Student: A tyrosine on a helix, beside an exposed strand, marks this site on a Coriobacteriales endonuclease.

The target is MTTTSENENATMTEKELRDTALHLCTDYLEGRGWRDVTVDGDRIVATDGGETVLVTVRATMEPGSEALPTLDLTDDDVAAMRHACLLYLADHGDVDAIRHDAVAIAITGERRAKLRHLVGVWQWAERM

The starting nanobody is QWQLVESGGGLVQAGGSLRLSCTASGFAVSIYNSGWYRQTAGNEREWVAAIEPDGFTKYADSVKGRFTISRDNAKNTVYLQMNSLKPEDTAVYYCAAYDPGSGRDIVPDYYWGQGTPVTVSS

Computed backbone of the complex, before any changes:
């Protein structure tokens, strides 16, 4: 059994798709007024209103699609997102609020994308 | 239909200036986040500048002090004034727009234009 490419018009390499999606996501987040938006590997790290935010980005090629992108986060995905935040806290002792967002990006045309942004899939703040 | 059309690109000597325009149709640019990014011949992409509906502006460090983003709501147009141009600014410049959305499950549409090439000769 073989995995067949579902759309030959979606010819971007996985690297090109990833890089494009990270760039679009960075532009989107900066347009929302987030600060210090930095790509760190497959993840974005930024600040939103005093909160540190890690962002997991998922991207697909969906030529002509009108459907909203899906994220389909499993329990394992959420655990990994929580773990990434805990590691960040261990390395940054002055952080008192952190969350992990997820952004799905569907490239639907040459000059179009649809995004779905889930805020705070996992979050933590020091209360007292 | 959403359309974004960039114009104003061209060839300019280092130290010179250009003003790029991005005219929107199908929506009012004033109620959307909008801005500029650029792509070099090596396919490096770089965010350049953004303007929010309330007029707040933000710039990449590489262009601060040289570039100014602005908006004319009556003409439904976003501008990028580029001064003190350097050969490193050579790129295709794209404008982009997206609704800001709100809440905890946000579903913005994101559009960009065809691009306008800028060449800065040394």
């Amino acid at each position: 059994m073989t995995t067949t490419s579902e759309n030959e018009n979606a010819t971007m390499t996985e690297k090109e798709l990833r890089d494009t999606a990270l760039h679009l996501c960075t532009d989107y987040l900066e347009g929302r007024g987030w600060r210090d938006v930095t790509v760190d590997g497959d993840r974005i790290v930024a600040t939103d209103g005093g909160e540190t935010v890690l962002v997991t980005v998922r991207a697909t090629m969906e030529p002509g699609s009108e459907a909203l992108p899906t994220l389909d986060l499993t329990d394992d995905d959420v655990a990994a997102m929580r773990h990434a935040c805990l590691l960040y806290l261990a390395d940054h002792g002055d952080v008192d609020a952190i969350r992990h967002d997820a952004v799905a990006i569907a490239i639907t045309g040459e000059r179009r994308a649809k995004l779905r942004h889930l805020v705070g899939v996992w979050q933590w703040a020091e209360r007292m | 239909q959403w359309q974004l059309v960039e114009s104003g690109g061209g060839l300019v000597q280092a130290g010179g200036s250009l003003r790029l325009s991005c005219t929107a149709s199908g929506f009012a640019v004033s109620i959307y986040n909008s801005g500029w990014y650029r792509q070099t011949a090596g396919n490096e992409r770089e965010w350049v500048a953004a303007i929010e509906p309330d007029g707040f502006t933000k710039y990449a460090d590489s262009v601060k002090g040289r570039f100014t983003i602005s908006r004319d709501n009556a003409k439904n147009t976003v501008y990028l004034q580029m001064n003190s141009l350097k050969p490193e600014d050579t790129a295709v410049y794209y404008c982009a727009a997206y609704d800001p959305g709100s809440g905890r499950d946000i579903v913005p549409d994101y559009y960009w234009g065809q691009g306008t090439p800028v060449t800065v000769s040394s």

How do they meet?

Tutor: The binder's CDR3 loop pairs with that strand and covers the tyrosine, target Tyr28. Numbering is sequential along each chain, without an antibody scheme. All structures and effects here are computed, with no experiment to confirm them.

Student: Round one makes the binder changes p.Asp105Ala, p.Ile106Val and p.Tyr110Phe in CDR3. Asp105 salt-bridges target Arg116, Ile106 pairs backbones with target His117, and Tyr110 rests against target Leu24, Ala113 and Leu115. What happens?

Tutor: It comes out far behind the parent sequence, our best design so far. No reliable pose emerges; the lost salt bridge may contribute.

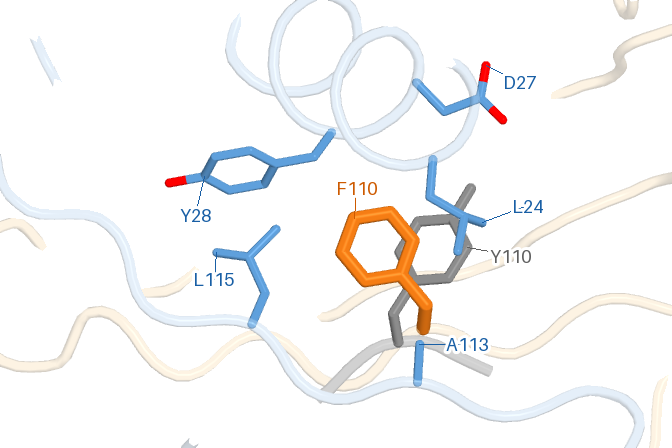
The change p.Tyr110Phe, old side chain gray and new orange, with target Leu24, Tyr28 and Leu115 in blue. Dashes in these pictures mark polar contacts in a single prediction; some don't hold up in repeat predictions, and the text doesn't count them.

Student: Round two has p.Pro108Asp and p.Asp109Ser. Pro108 lies against target Tyr28 and Leu115, and Asp109 salt-bridges target Lys114.

Tutor: The pair is predicted to be severely damaging, with no dependable pose. It plausibly puts charge on a hydrophobic patch while removing a useful charge next door.

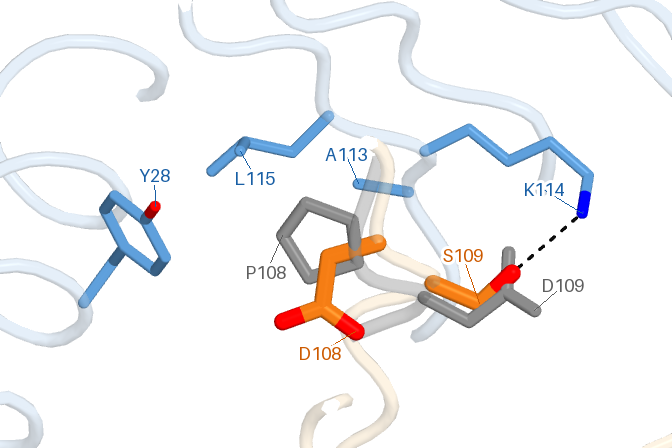
The changes p.Pro108Asp and p.Asp109Ser with target Tyr28, Lys114 and Leu115.

Student: And p.Arg104Gly? This CDR3 arginine hydrogen-bonds to target Val119 and Gln123.

Tutor: It comes out behind, and its placement is uncertain. Glycine cannot make side-chain bonds and may loosen the loop.

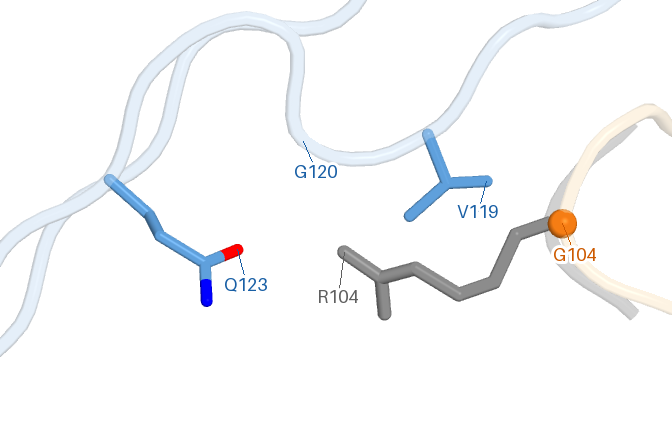
The change p.Arg104Gly with target Val119, Gly120 and Gln123.

Student: Round four takes p.Tyr110Phe alone, at the ring touching target Leu24, Ala113 and Leu115.

Tutor: That is predicted to be damaging in this parent sequence. Only a hydroxyl goes, and without a trustworthy pose the contacts don't explain why.

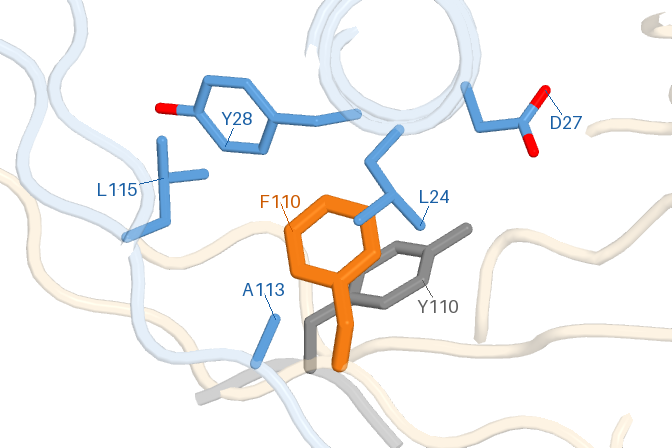
The change p.Tyr110Phe with target Leu24, Ala113 and Leu115.

Student: What about p.Lys58Tyr, p.Ile106Tyr and p.Pro108Met? Lys58, in CDR2, grazes target Glu30; the others pair with the target strand at His117 and Leu115.

Tutor: They are predicted to be tolerated but bring no gain, so the parent sequence stays. Tyr58 meets target Gly33, Tyr106 hydrogen-bonds to target Tyr28 and His117, and Met108 keeps proline's contacts. Losses elsewhere, including Pro100's bond to target Arg32, may offset the additions.

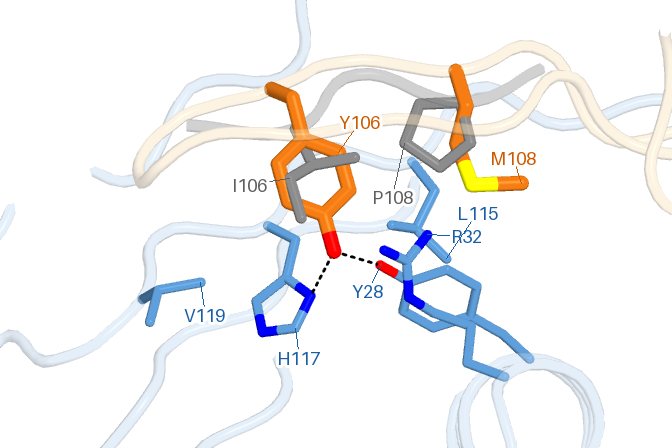
The changes p.Ile106Tyr and p.Pro108Met with target Tyr28, Leu115 and His117.

Student: Round six joins p.Glu52Ser in CDR2 with p.Tyr111Thr in CDR3. Glu52 brushes target Arg32, and Tyr111 leans on target Arg112.

Tutor: This comes out far behind, with no settled pose. Aromatic rings stack well on arginine, so losing that ring may matter.

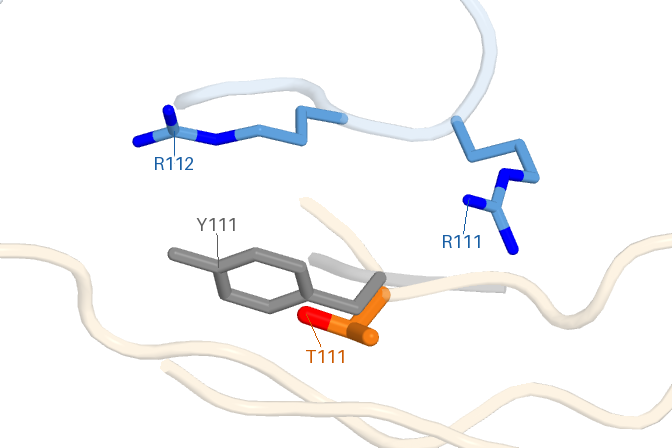
The change p.Tyr111Thr, laid onto the earlier pose, with target Arg111 and Arg112.

Student: Next are p.Asn33Leu, p.Asp109Tyr and p.Tyr111Glu. Asn33, in CDR1, just reaches target Gly31; the others contact target Lys114 and Arg112.

Tutor: They are predicted to be very damaging, and the complex is uncertain. Removing both a salt bridge and a ring from this basic stretch is a possible cause.

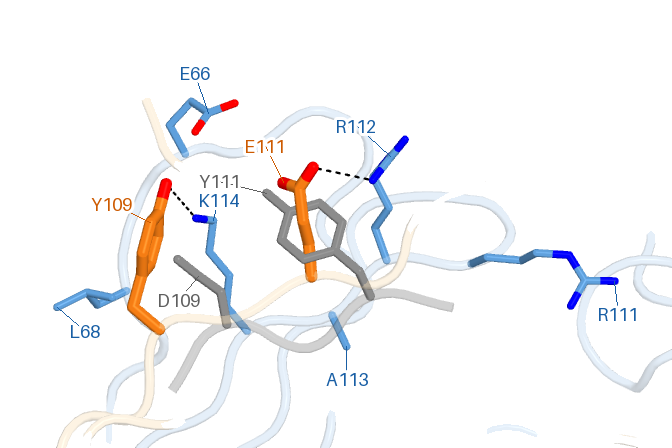
The changes p.Asp109Tyr and p.Tyr111Glu with target Arg112 and Lys114.

Student: Round eight pairs p.Asn33Ile, beside target Gly31, with p.Tyr110Phe, over target Leu24, Ala113 and Leu115.

Tutor: The pair comes out behind in the prediction. Ile33 still only skims target Gly31, while Phe110 sits among target Leu24, Asp27, Tyr28 and Leu115. Those contacts leave the setback unexplained.

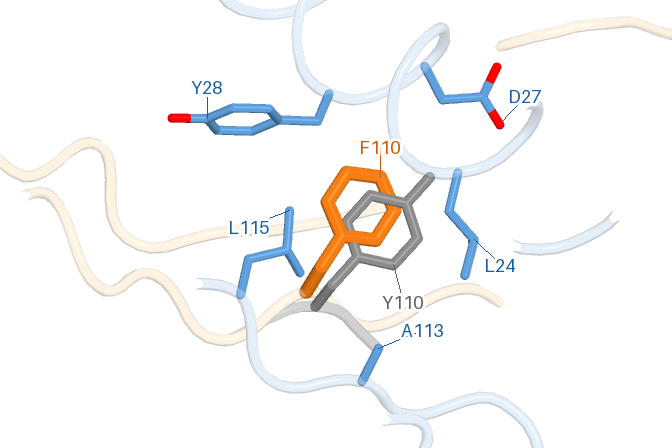
The change p.Tyr110Phe with target Leu24, Asp27 and Tyr28.

Student: And p.Gly101Tyr, where the CDR3 backbone hydrogen-bonds to target Arg32?

Tutor: It comes out far behind, lacking a credible pose. The loop may need glycine's small size or backbone freedom.

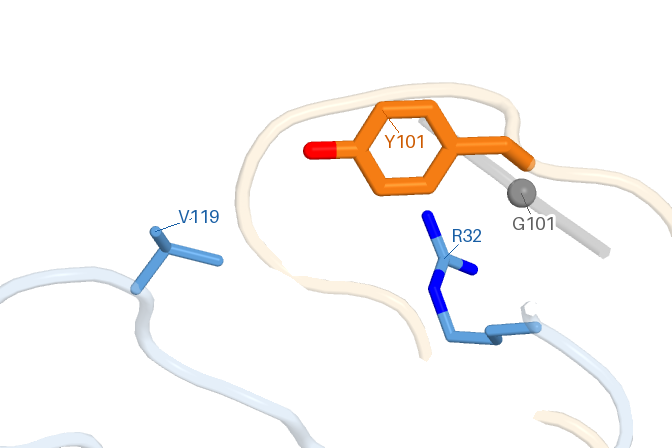
The change p.Gly101Tyr, laid onto the earlier pose, with target Arg32 and Val119.

Student: Round ten has p.Gly101Phe and p.Asp109Asn, at residues bonded to target Arg32 and Lys114 respectively.

Tutor: Heavy damage is predicted, with no clear placement. Bulk at 101 and lost charge at 109 could each contribute.

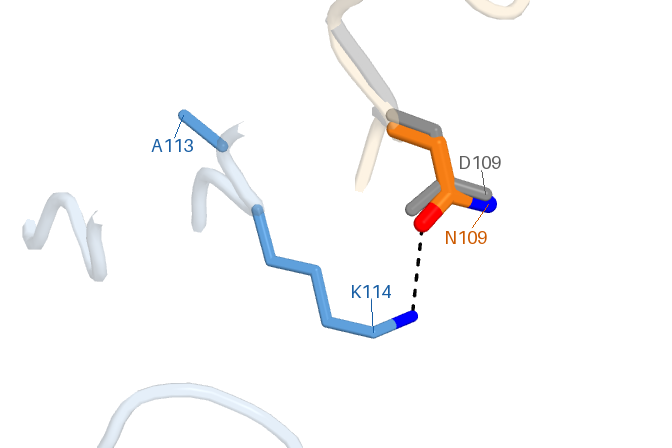
The change p.Asp109Asn with target Ala113 and Lys114.

Student: What of p.Arg104Ser, p.Ile106Leu and p.Pro108Trp? The old residues run along target Val119, His117 and Leu115.

Tutor: Together they come out far behind, and no firm pose forms. Serine lacks arginine's reach and tryptophan may crowd the strand, but neither is tested alone.

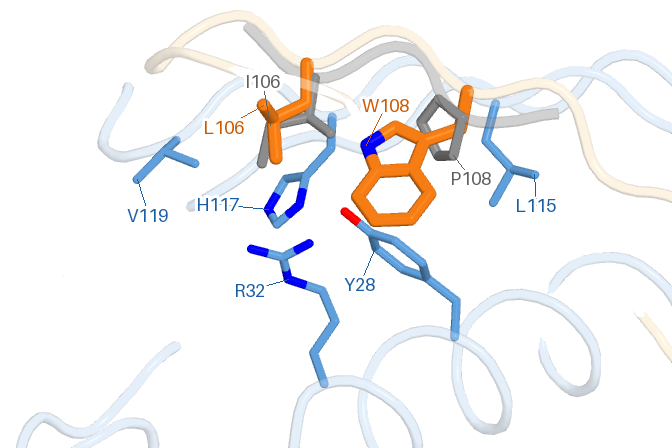
The changes p.Pro108Trp and p.Ile106Leu with target Tyr28, Leu115 and His117.

Student: Round twelve is p.Gly103Phe, at a CDR3 glycine hardly in contact with target Val119.

Tutor: It is predicted to be severely damaging, leaving the pose in doubt. With so little contact to lose, disturbed loop shape seems the likelier reason.

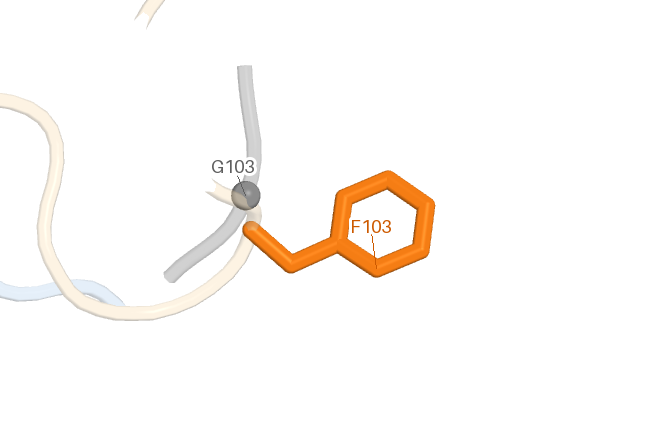
The change p.Gly103Phe, with no target residue near enough to draw.

Student: And p.Pro100Trp with p.Arg104Met? Pro100's backbone bonds to target Arg32, and Arg104 holds target Val119 and Gln123.

Tutor: They come out about level and are not kept. The binder shifts: Trp100 lies against target Arg32, and Met104's backbone bonds to target Tyr28 and Arg32. Binder Tyr98 loses its helix contacts, so gains and losses may cancel.

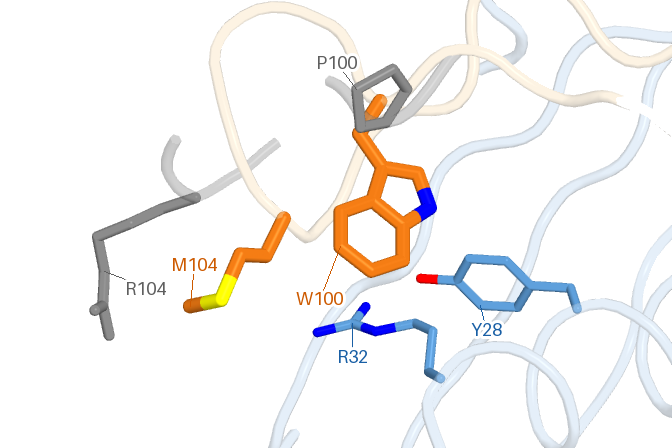
The changes p.Arg104Met and p.Pro100Trp with target Tyr28 and Arg32, the old binder laid onto the new pose.

Student: Round fourteen has p.Lys58Arg and p.Pro108Ile. Lys58 grazes target Glu30, and Pro108 covers target Tyr28 and Leu115.

Tutor: This comes out ahead and becomes the parent sequence. Arg58 bonds to the backbone of target Gly31 and touches target Arg32, Ile108 retains proline's contacts, and Asp109 adds a salt bridge to target Arg112. Some packing by Tyr98 and Tyr110 goes. Arginine's reach and isoleucine's preference for strands could both help.

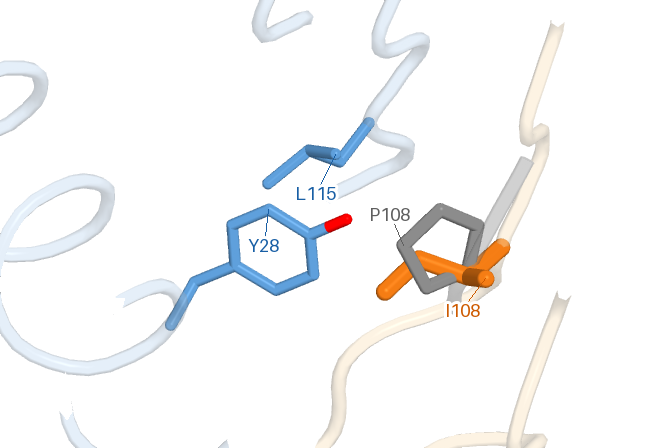
The change p.Pro108Ile with target Tyr28 and Leu115.

Student: Next come p.Arg104Ile, p.Asp105Tyr and p.Val107Trp. Arg104 bonds to target Val119, Gly120 and Gln123, Asp105 salt-bridges target Arg116, and Val107 touches target Leu68 and Arg116.

Tutor: The set is predicted to be very damaging, with no convincing pose. Trading polar contacts for bulk probably suits this stretch poorly.

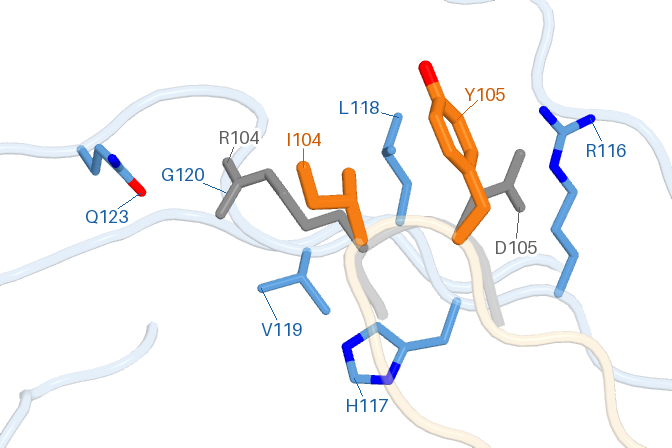
The changes p.Arg104Ile and p.Asp105Tyr with target Arg116, Val119 and Gln123.

Student: Round sixteen combines p.Tyr98Phe, p.Ile106Pro and p.Tyr110Phe. Tyr98 bonds to target Gly31's backbone, Ile106 pairs with target His117, and Tyr110 now contacts target Tyr28 and Ala113.

Tutor: It comes out far ahead in the prediction, and all three enter the parent sequence. Phe98 nestles against target Tyr28, Gly31 and Arg32, Pro106 against target His117, and Phe110 against target Leu24, Asp27, Tyr28 and Leu115. Gly101 loses its bond to target Arg32. The rings may fit the helix better without hydroxyls, though p.Tyr110Phe alone is damaging in round four, so any benefit from it depends on context.

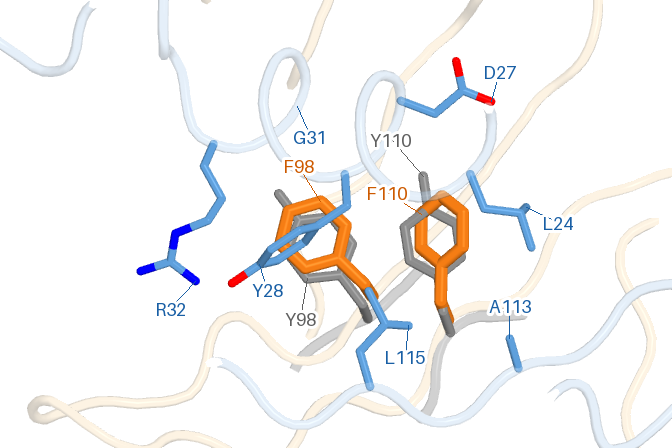
The changes p.Tyr110Phe and p.Tyr98Phe with target Leu24, Tyr28 and Gly31.

Student: What about p.Phe110Glu and p.Tyr111Val? Phe110 occupies that patch around target Leu24, and Tyr111 rests on target Arg112.

Tutor: They come out far behind, without a reliable pose. Both rings go, and a largely hydrophobic patch is likely to disfavor glutamate.

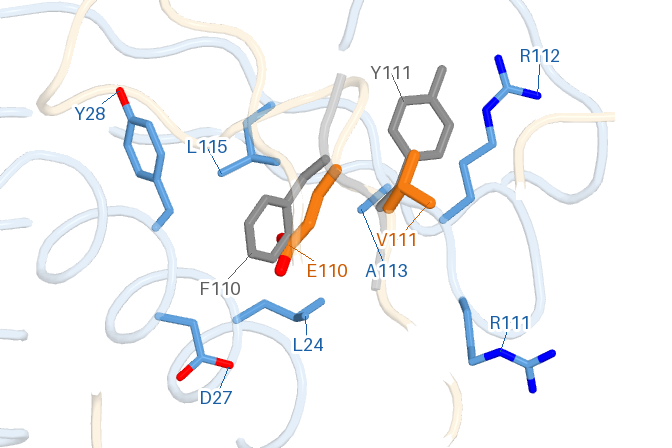
The changes p.Phe110Glu and p.Tyr111Val, laid onto the earlier pose, with target Leu24, Tyr28 and Arg112.

Student: Round eighteen is p.Pro106Ile, at the proline lying against target His117.

Tutor: The reversal is predicted to be advantageous and is kept. Ile106 pairs backbones with target His117, Gly101 replaces Pro100 in bonding to target Arg32, and framework Tyr94 bonds to target Asp27. Isoleucine restores a backbone NH, which probably suits strand pairing. The gain in round sixteen therefore seems to belong to the two phenylalanines together.

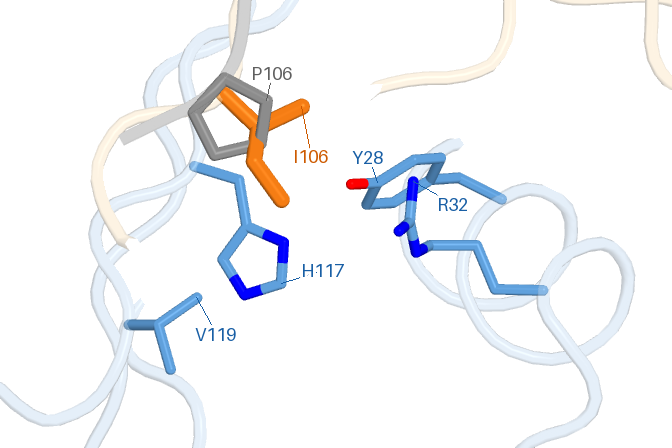
The change p.Pro106Ile with target Tyr28, Arg32 and His117.

Student: Which design is best overall?

Tutor: This one, which comes out far ahead of the start with a confidently predicted interface. It carries p.Lys58Arg, p.Tyr98Phe, p.Pro108Ile and p.Tyr110Phe.

Its sequence is QWQLVESGGGLVQAGGSLRLSCTASGFAVSIYNSGWYRQTAGNEREWVAAIEPDGFTRYADSVKGRFTISRDNAKNTVYLQMNSLKPEDTAVYYCAAFDPGSGRDIVIDFYWGQGTPVTVSS

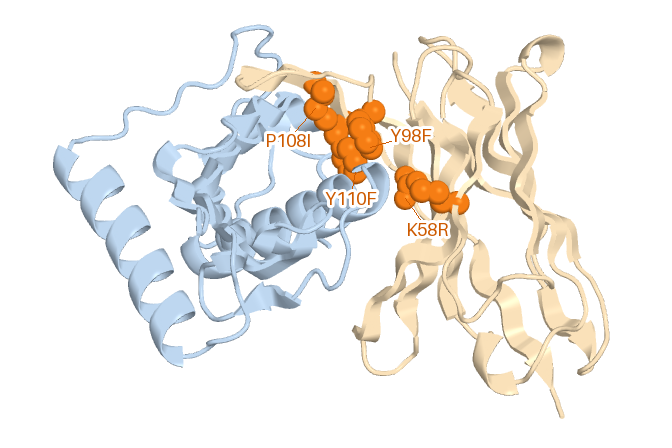
The whole final complex, target pale blue and binder pale orange, with side chains that differ from the start as orange spheres.

Student: So what does this target want from a binder?

Tutor: The predictions favor backbone pairing along the target strand through binder positions 104, 106, 108, 110 and framework Trp112, with isoleucine over proline at 106. They favor hydrophobic Phe98, Ile108 and Phe110 together around target Tyr28, and Arg58 reaching the helix backbone. Asp105 and Asp109 complement target Arg116, Lys114 and Arg112, while Tyr111 covers target Arg112 and Arg104 bonds around target Val119.

They disfavor large rings at binder Gly101 and Gly103, and glycine at 104. Acids at 108 or 110, and loss of either aspartate or the Tyr111 ring, also look worth avoiding, although that evidence comes only from combined changes.